The target is RNA polymerase subunit sigma-24 from Monoglobus pectinilyticus.

Target sequence: MTAERLRQYKSIKAEIEELAEQIQMLESSDIVQGSDREFPYIKHNMKVETAECDRTRELLRKELQLLKTEYRKLNEFINNIADSEIRRIFRYRYIEGWTFQKIAFRMNETDESYPRRKHNKYLKNIKVAENAENHML

Starting minibinder: FAAMLRFLIRQQEGKRSKFERVLREYHASGRRDEDELSQIEQDLARPIRSAERLTEALAVYLALRS

The two are predicted to dock like this:
Amino acid sequence: MTAERLRQYKSIKAEIEELAEQIQMLESSDIVQGSDREFPYIKHNMKVETAECDRTRELLRKELQLLKTEYRKLNEFINNIADSEIRRIFRYRYIEGWTFQKIAFRMNETDESYPRRKHNKYLKNIKVAENAENHML
Amino acid sequence: FAAMLRFLIRQQEGKRSKFERVLREYHASGRRDEDELSQIEQDLARPIRSAERLTEALAVYLALRS
Repeated sequence: MTAERLRQYKSIKAEIEELAEQIQMLESSDIVQGSDREFPYIKHNMKVETAECDRTRELLRKELQLLKTEYRKLNEFINNIADSEIRRIFRYRYIEGWTFQKIAFRMNETDESYPRRKHNKYLKNIKVAENAENHML
Repeated sequence: FAAMLRFLIRQQEGKRSKFERVLREYHASGRRDEDELSQIEQDLARPIRSAERLTEALAVYLALRS
């Protein structure tokens, strides 16, 4: 897990929400077109377009699932931080999007660099532990 | 169906243009706020990725009709 991946937290959440809405609009558009064109000759054309629409929506749903998988991994990483102070720092930093200065102020710390140091040390330490686990697998 | 895809693509292109303007204003200001820059870059990257996905989806749809 890297800071680069974690920085994408809010963006991934927004992207999931937007893509899900786009898929819903495409599904509603498909239904509306069918209703507006209930003449017999229109139903023949709908059969071809519905199959093509289904394939296209499934492509977009696959992309949605990839985004949801990454979002879940980011949430699990933060939630599994055992130290509650470090977990709060990560939640403020990546879920709320706060600067380290704002985090320090919120946590009543006199040292403005304190949350940054704890954050950086944790990521460095967890990276070392992840590498050790990979060698034992 | 294609019309809705084209509408959604145009919508994302508008968002891209908006945040490209925001990025230009950031650089013109001379500000050096790393957090602000990161947010602007993410706000720009999202509609770019969305437009690419929707454009690919439209291309797949049109190919199936041919």

All structures and binding effects here are predicted by computation rather than measured in a lab.

Q: In which direction does binding move with Y61S and L64P together?

A: Sharply downward, the prediction says. On the binder's second helix, Tyr61 rests against the target's Glu52 and Cys53, and Leu64 against its Glu52 and Arg55. Serine only grazes the target, while proline makes no lasting contact and may also distort the helix. Either change could be responsible.

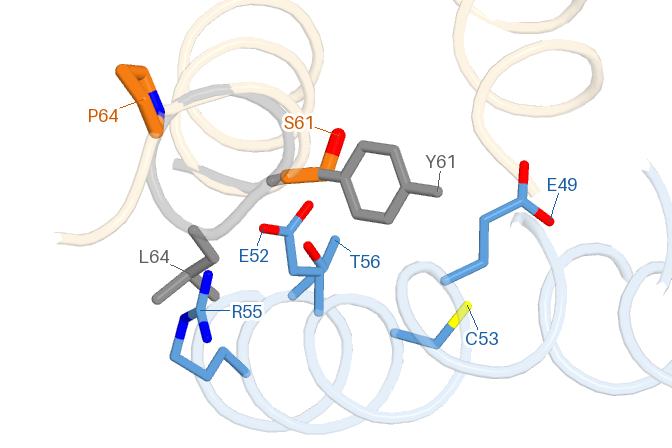
Y61S and L64P, with old side chains in gray, new ones in orange, and target residues including Glu52, Cys53 and Arg55 in blue. The close-ups each come from a single predicted structure, whose polar contacts are dashed; the text counts only contacts that most of the models share.

Q: Does pairing Q12H with R49H improve or worsen binding?

A: It greatly worsens predicted binding. In the baseline, Gln12 on the first helix hydrogen-bonds to target Glu18, and Arg49 on the second forms a salt bridge with target Glu15. Short, mostly neutral histidines may supply neither link, though the variant cannot be placed reliably on the target.

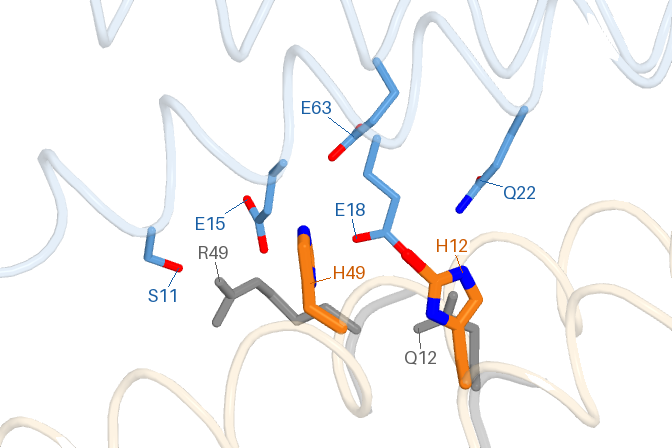
Q12H and R49H with target Glu15 and Glu18.

Q: What's the verdict on R46T?

A: Unfavorable, with weaker binding expected. The binder's Arg46, on the second helix, hydrogen-bonds to target Ser11 and lies against Ala14 and Glu15. Threonine keeps only the Glu15 contact, probably because it is too short to span the patch.

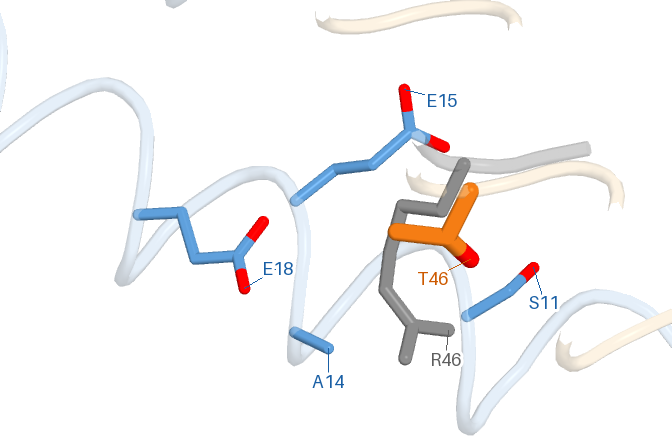
R46T beside target Ser11, Ala14 and Glu15.

Q: Weaker or stronger: the binder with F1I?

A: Stronger, as modelled, so this becomes the baseline. Phe1, in the binder's opening loop, touches target Leu26, Cys53, Thr56 and Arg57, and its backbone hydrogen-bonds to Gln33. Isoleucine keeps just Cys53 and Thr56. The contacts alone don't explain the gain, though a smaller nonpolar group may fit more comfortably.

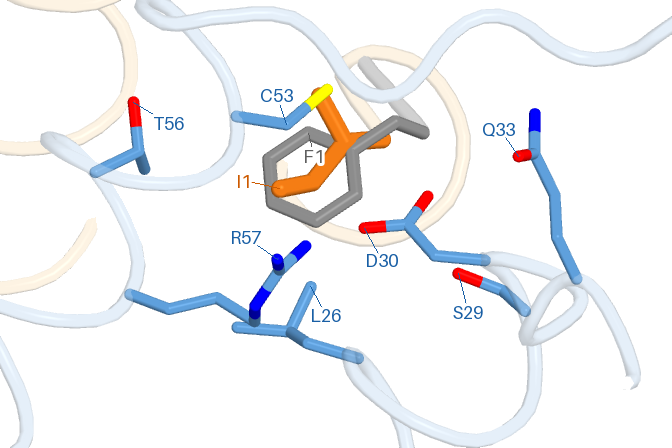
F1I among target Leu26, Gln33, Cys53, Thr56 and Arg57.

Q: Would R53L make the binder better?

A: Probably not; predicted binding is far worse. The binder's Arg53, on the second helix, forms a salt bridge with target Glu15 and leans on Leu19 and Glu63. Leucine keeps that packing and adds target Leu60, but the bridge goes, as does the bond from binder Arg46 to target Ser11. Nonpolar contact seems a poor substitute for the charge.

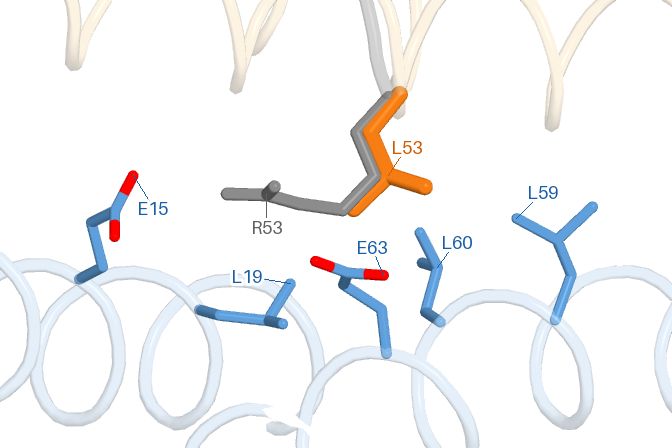
R53L near target Glu15, Leu19, Leu60 and Glu63.

Q: Is binding increased, decreased or unchanged by M4F?

A: Decreased, according to the prediction. Met4, on the binder's first helix, sits against target Met25 and Leu26. Phenylalanine also reaches target Ser29, but binder Leu8 loses Met25, and binder Glu56 ends up near the similarly charged target Glu63. The rigid ring may nudge the whole binder.

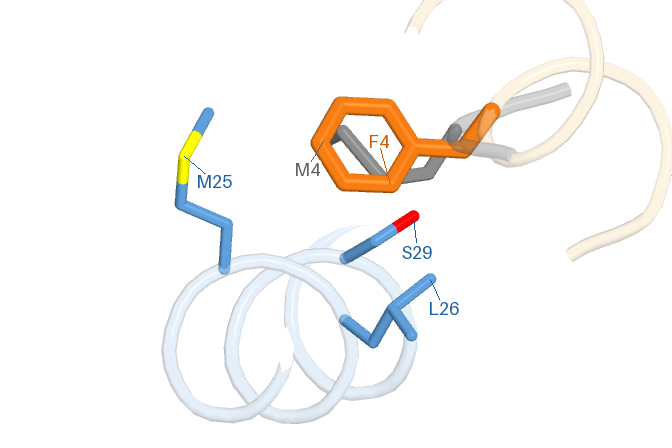
M4F against target Met25, Leu26 and Ser29.

Q: Which way does S38Q move binding?

A: Neither way, in the model. Ser38, on the binder's second helix, has no consistent partner. The longer glutamine reaches target Arg7, but that contact apparently adds little, and the baseline keeps serine.

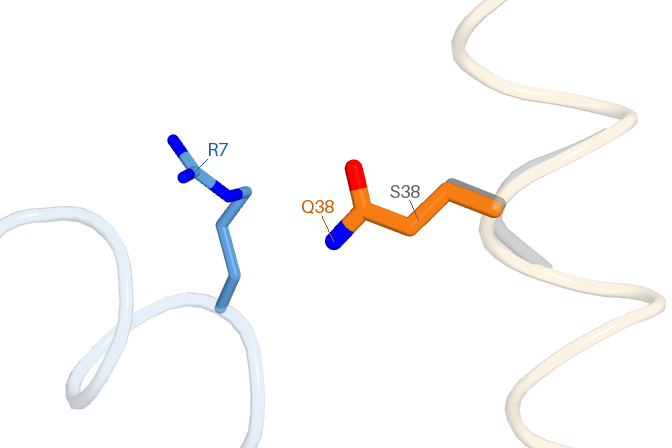
S38Q next to target Arg7.

Q: Can you tell me whether Q42N helps or hurts binding?

A: Neither; it is predicted to be about neutral and isn't kept. The binder's Gln42, on the second helix, hydrogen-bonds to the backbone of target Arg7. Asparagine bonds to target Gln8 instead, and both touch Ser11, so one hydrogen bond plausibly replaces the other.

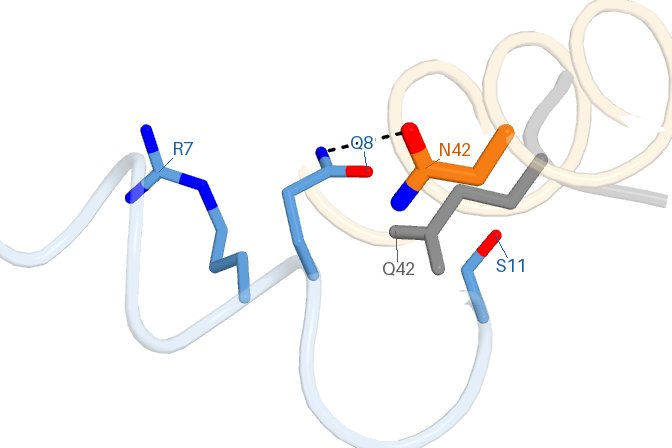
Q42N with target Arg7, Gln8 and Ser11.

Q: What's the verdict on R53A plus L54V?

A: Very unfavorable, with much weaker computed binding. Alanine cannot form Arg53's salt bridge to target Glu15, and valine shortens the neighboring binder side chain that meets target Gln22. No dependable bound arrangement emerges, and this trial can't divide the blame.

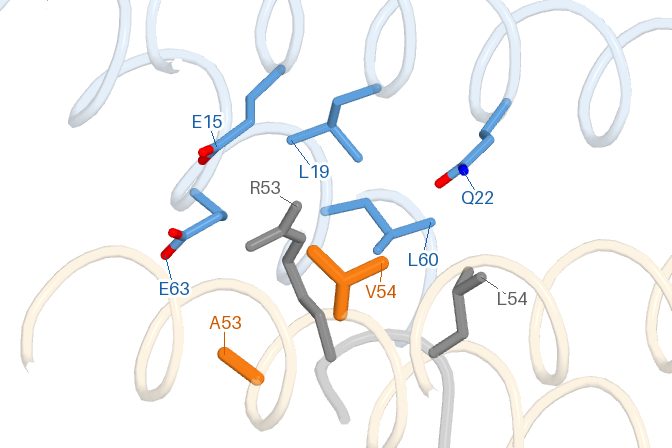
R53A and L54V near target Glu15, Leu19 and Gln22.

Q: Weaker or stronger: the binder with I1M and S38Q?

A: Stronger, by prediction, and both changes join the baseline. Methionine keeps the contacts with target Cys53 and Thr56 and adds Leu26, while binder Gln38 again meets target Arg7. Since S38Q alone is neutral, methionine probably drives the gain, perhaps by offering reach without a bulky ring.

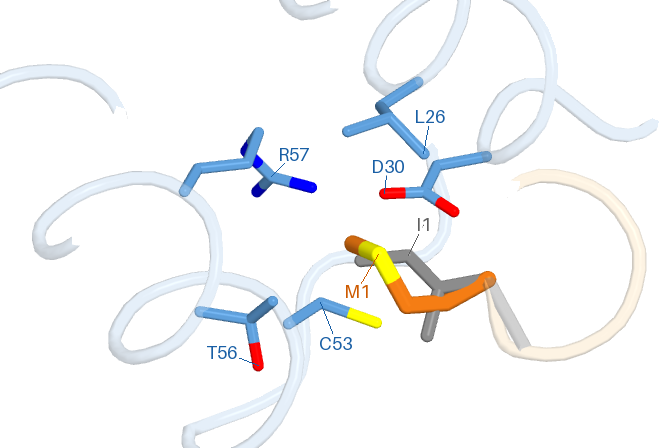
I1M among target Leu26, Cys53 and Thr56.

Q: Would R53H improve the binder?

A: Probably not; it looks worse in the model. The baseline's Arg53 pairs with target Glu15 and lies along Leu19, Leu60 and Glu63. Histidine engages only Glu63, where a new hydrogen bond apparently can't make up for the lost charge and length.

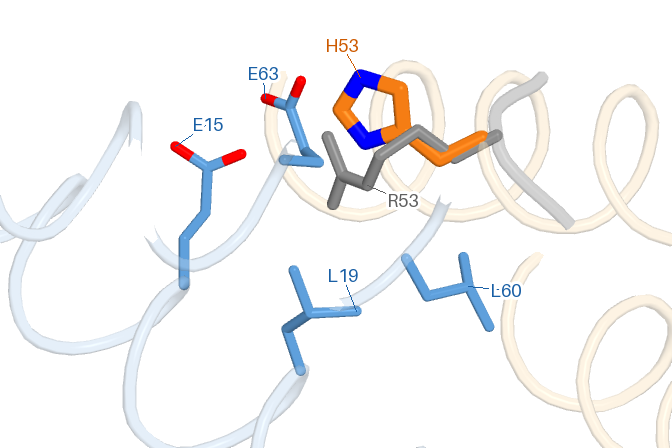
R53H with target Glu15, Leu19, Leu60 and Glu63.

Q: How would you classify binding with S50A and A57G: increased, decreased or unchanged?

A: Decreased, as computed. On the binder's second helix, Ser50 loses its hydrogen bond to target Gln22, and the new alanine only brushes Glu18. At binder position 57, glycine trades contact with target Leu60 for a backbone hydrogen bond to Thr56, and may loosen the helix. The two effects can't be separated.

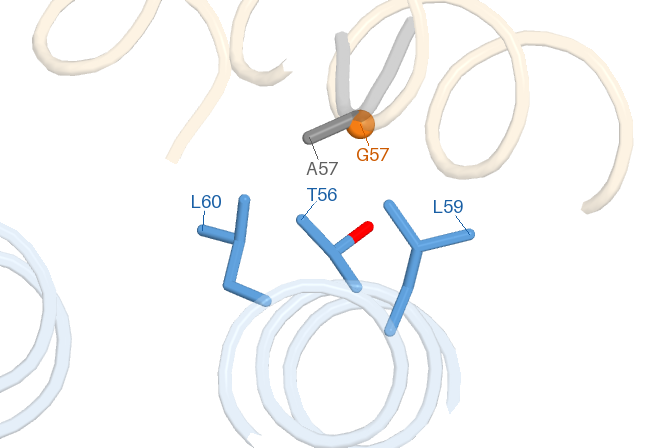
A57G beside target Thr56, Leu59 and Leu60.

Q: In which direction do M1R and R46S take binding?

A: Steeply downward, in the prediction. M1R puts a charge where the binder meets target Leu26, Cys53 and Thr56, and R46S removes the long side chain covering target Ser11, Ala14 and Glu15. Both could hurt, but the variant's placement is too uncertain to read new contacts.

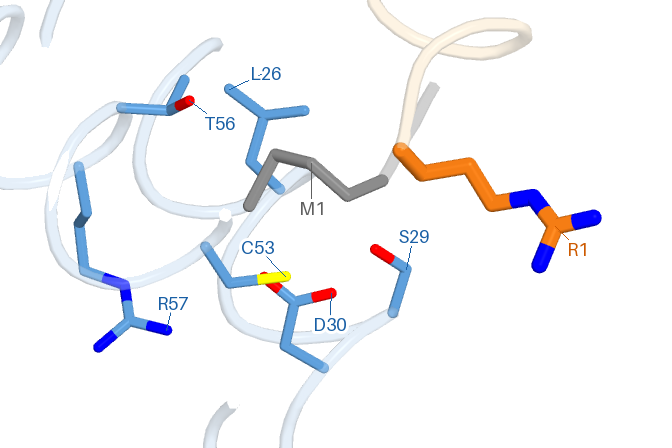
M1R with target Leu26, Cys53 and Thr56.

Q: Does M1Y improve or worsen binding?

A: It is expected to worsen it greatly. Like methionine, tyrosine touches target Leu26 and Cys53. It adds contact with Asp30 and hydrogen bonds to Gln33, Cys53 and Thr56, while binder Gln42 loses target Serine 11. These richer contacts don't explain the drop, though a large, polar ring may be costly to accommodate.

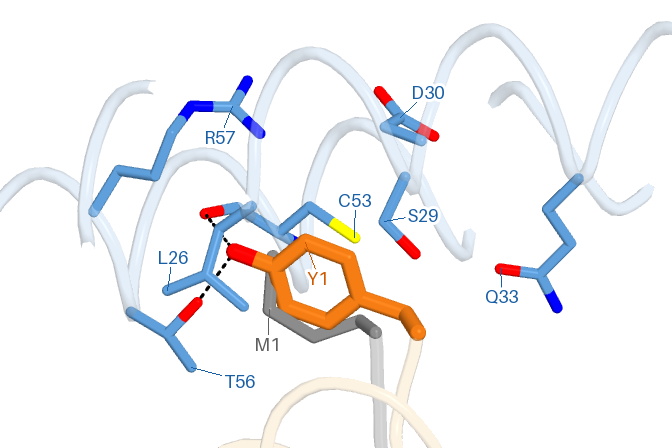
M1Y among target Leu26, Asp30, Gln33, Cys53 and Thr56.

Q: What's the verdict on R46E with R53M?

A: Strongly unfavorable for predicted binding, with no trustworthy bound structure. Both binder arginines contact target Glu15 in the baseline. Glutamate would probably repel it and methionine cannot form the salt bridge, so either change may contribute.

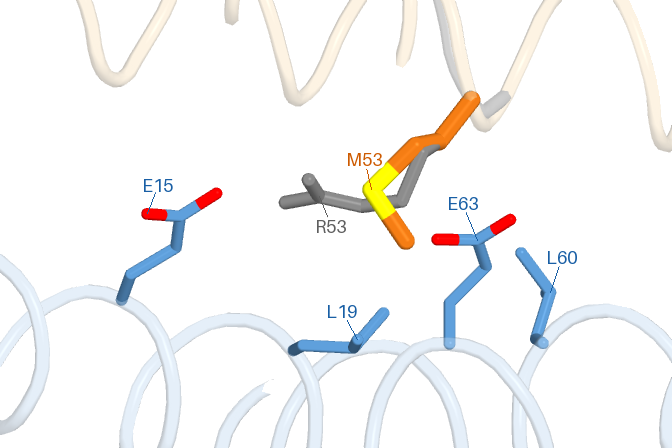
R53M, laid onto the earlier design's pose, with target Glu15, Leu19, Leu60 and Glu63.

Q: Weaker or stronger: the binder with M1R alone?

A: Much weaker, as modelled. Arginine retains target Leu26 and Cys53 and gains a salt bridge to Asp30, but loses Thr56 and approaches the target's positive Arg57. Binder Met4, Arg53 and Tyr61 also lose some packing, suggesting that the disturbance spreads.

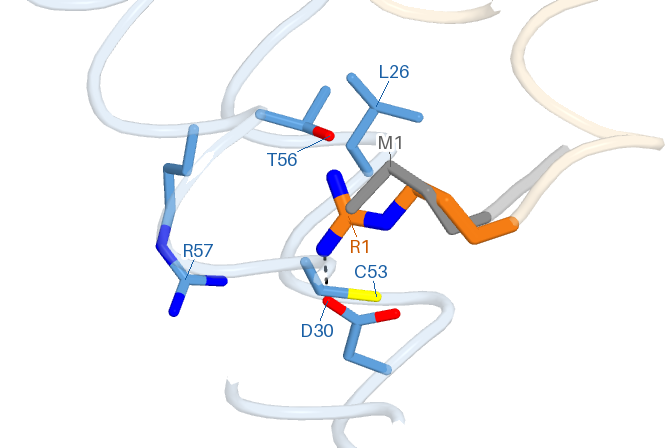
M1R near target Leu26, Asp30, Cys53 and Arg57.

The best design carries F1M, reached through isoleucine, and S38Q. It is predicted to bind far better than the start, with a confidently modelled interface.

Final sequence: MAAMLRFLIRQQEGKRSKFERVLREYHASGRRDEDELQQIEQDLARPIRSAERLTEALAVYLALRS

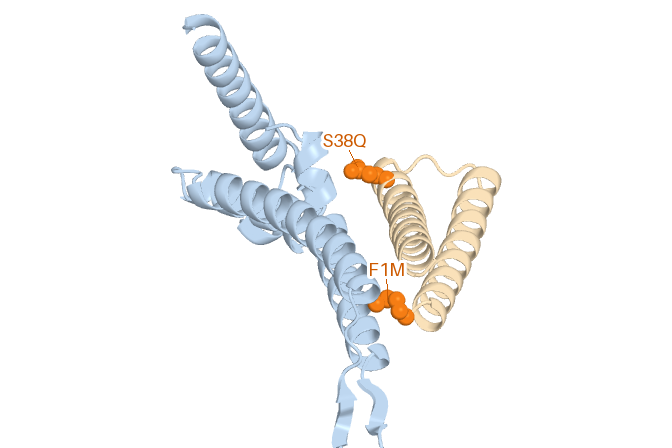
The final complex, with the target pale blue, the binder pale orange, and the changed side chains Met1 and Gln38 as orange spheres.

So what does this target want? The predictions favor long, positive side chains around its Glu15, supplied by binder Arg46, Arg53 and probably Arg49, which is only changed as part of a pair. At binder position 1 they favor a nonpolar side chain without a ring, with methionine the best of those tried. Binder Met4, Leu5 and Leu8 cover the greasy patch at target Met25 and Leu26.

Paired changes suggest, less firmly, keeping the binder's hydrogen-bonding Gln12 and Ser50 and its packing residues Leu54, Ala57, Tyr61 and Leu64. Positions 38 and 42 tolerate the polar swaps tried.

The predictions argue against replacing those arginines, putting a ring at binder position 1 or 4 or a positive charge at position 1, and possibly adding proline or glycine to the second helix. Extra contacts alone are no sign of a better design.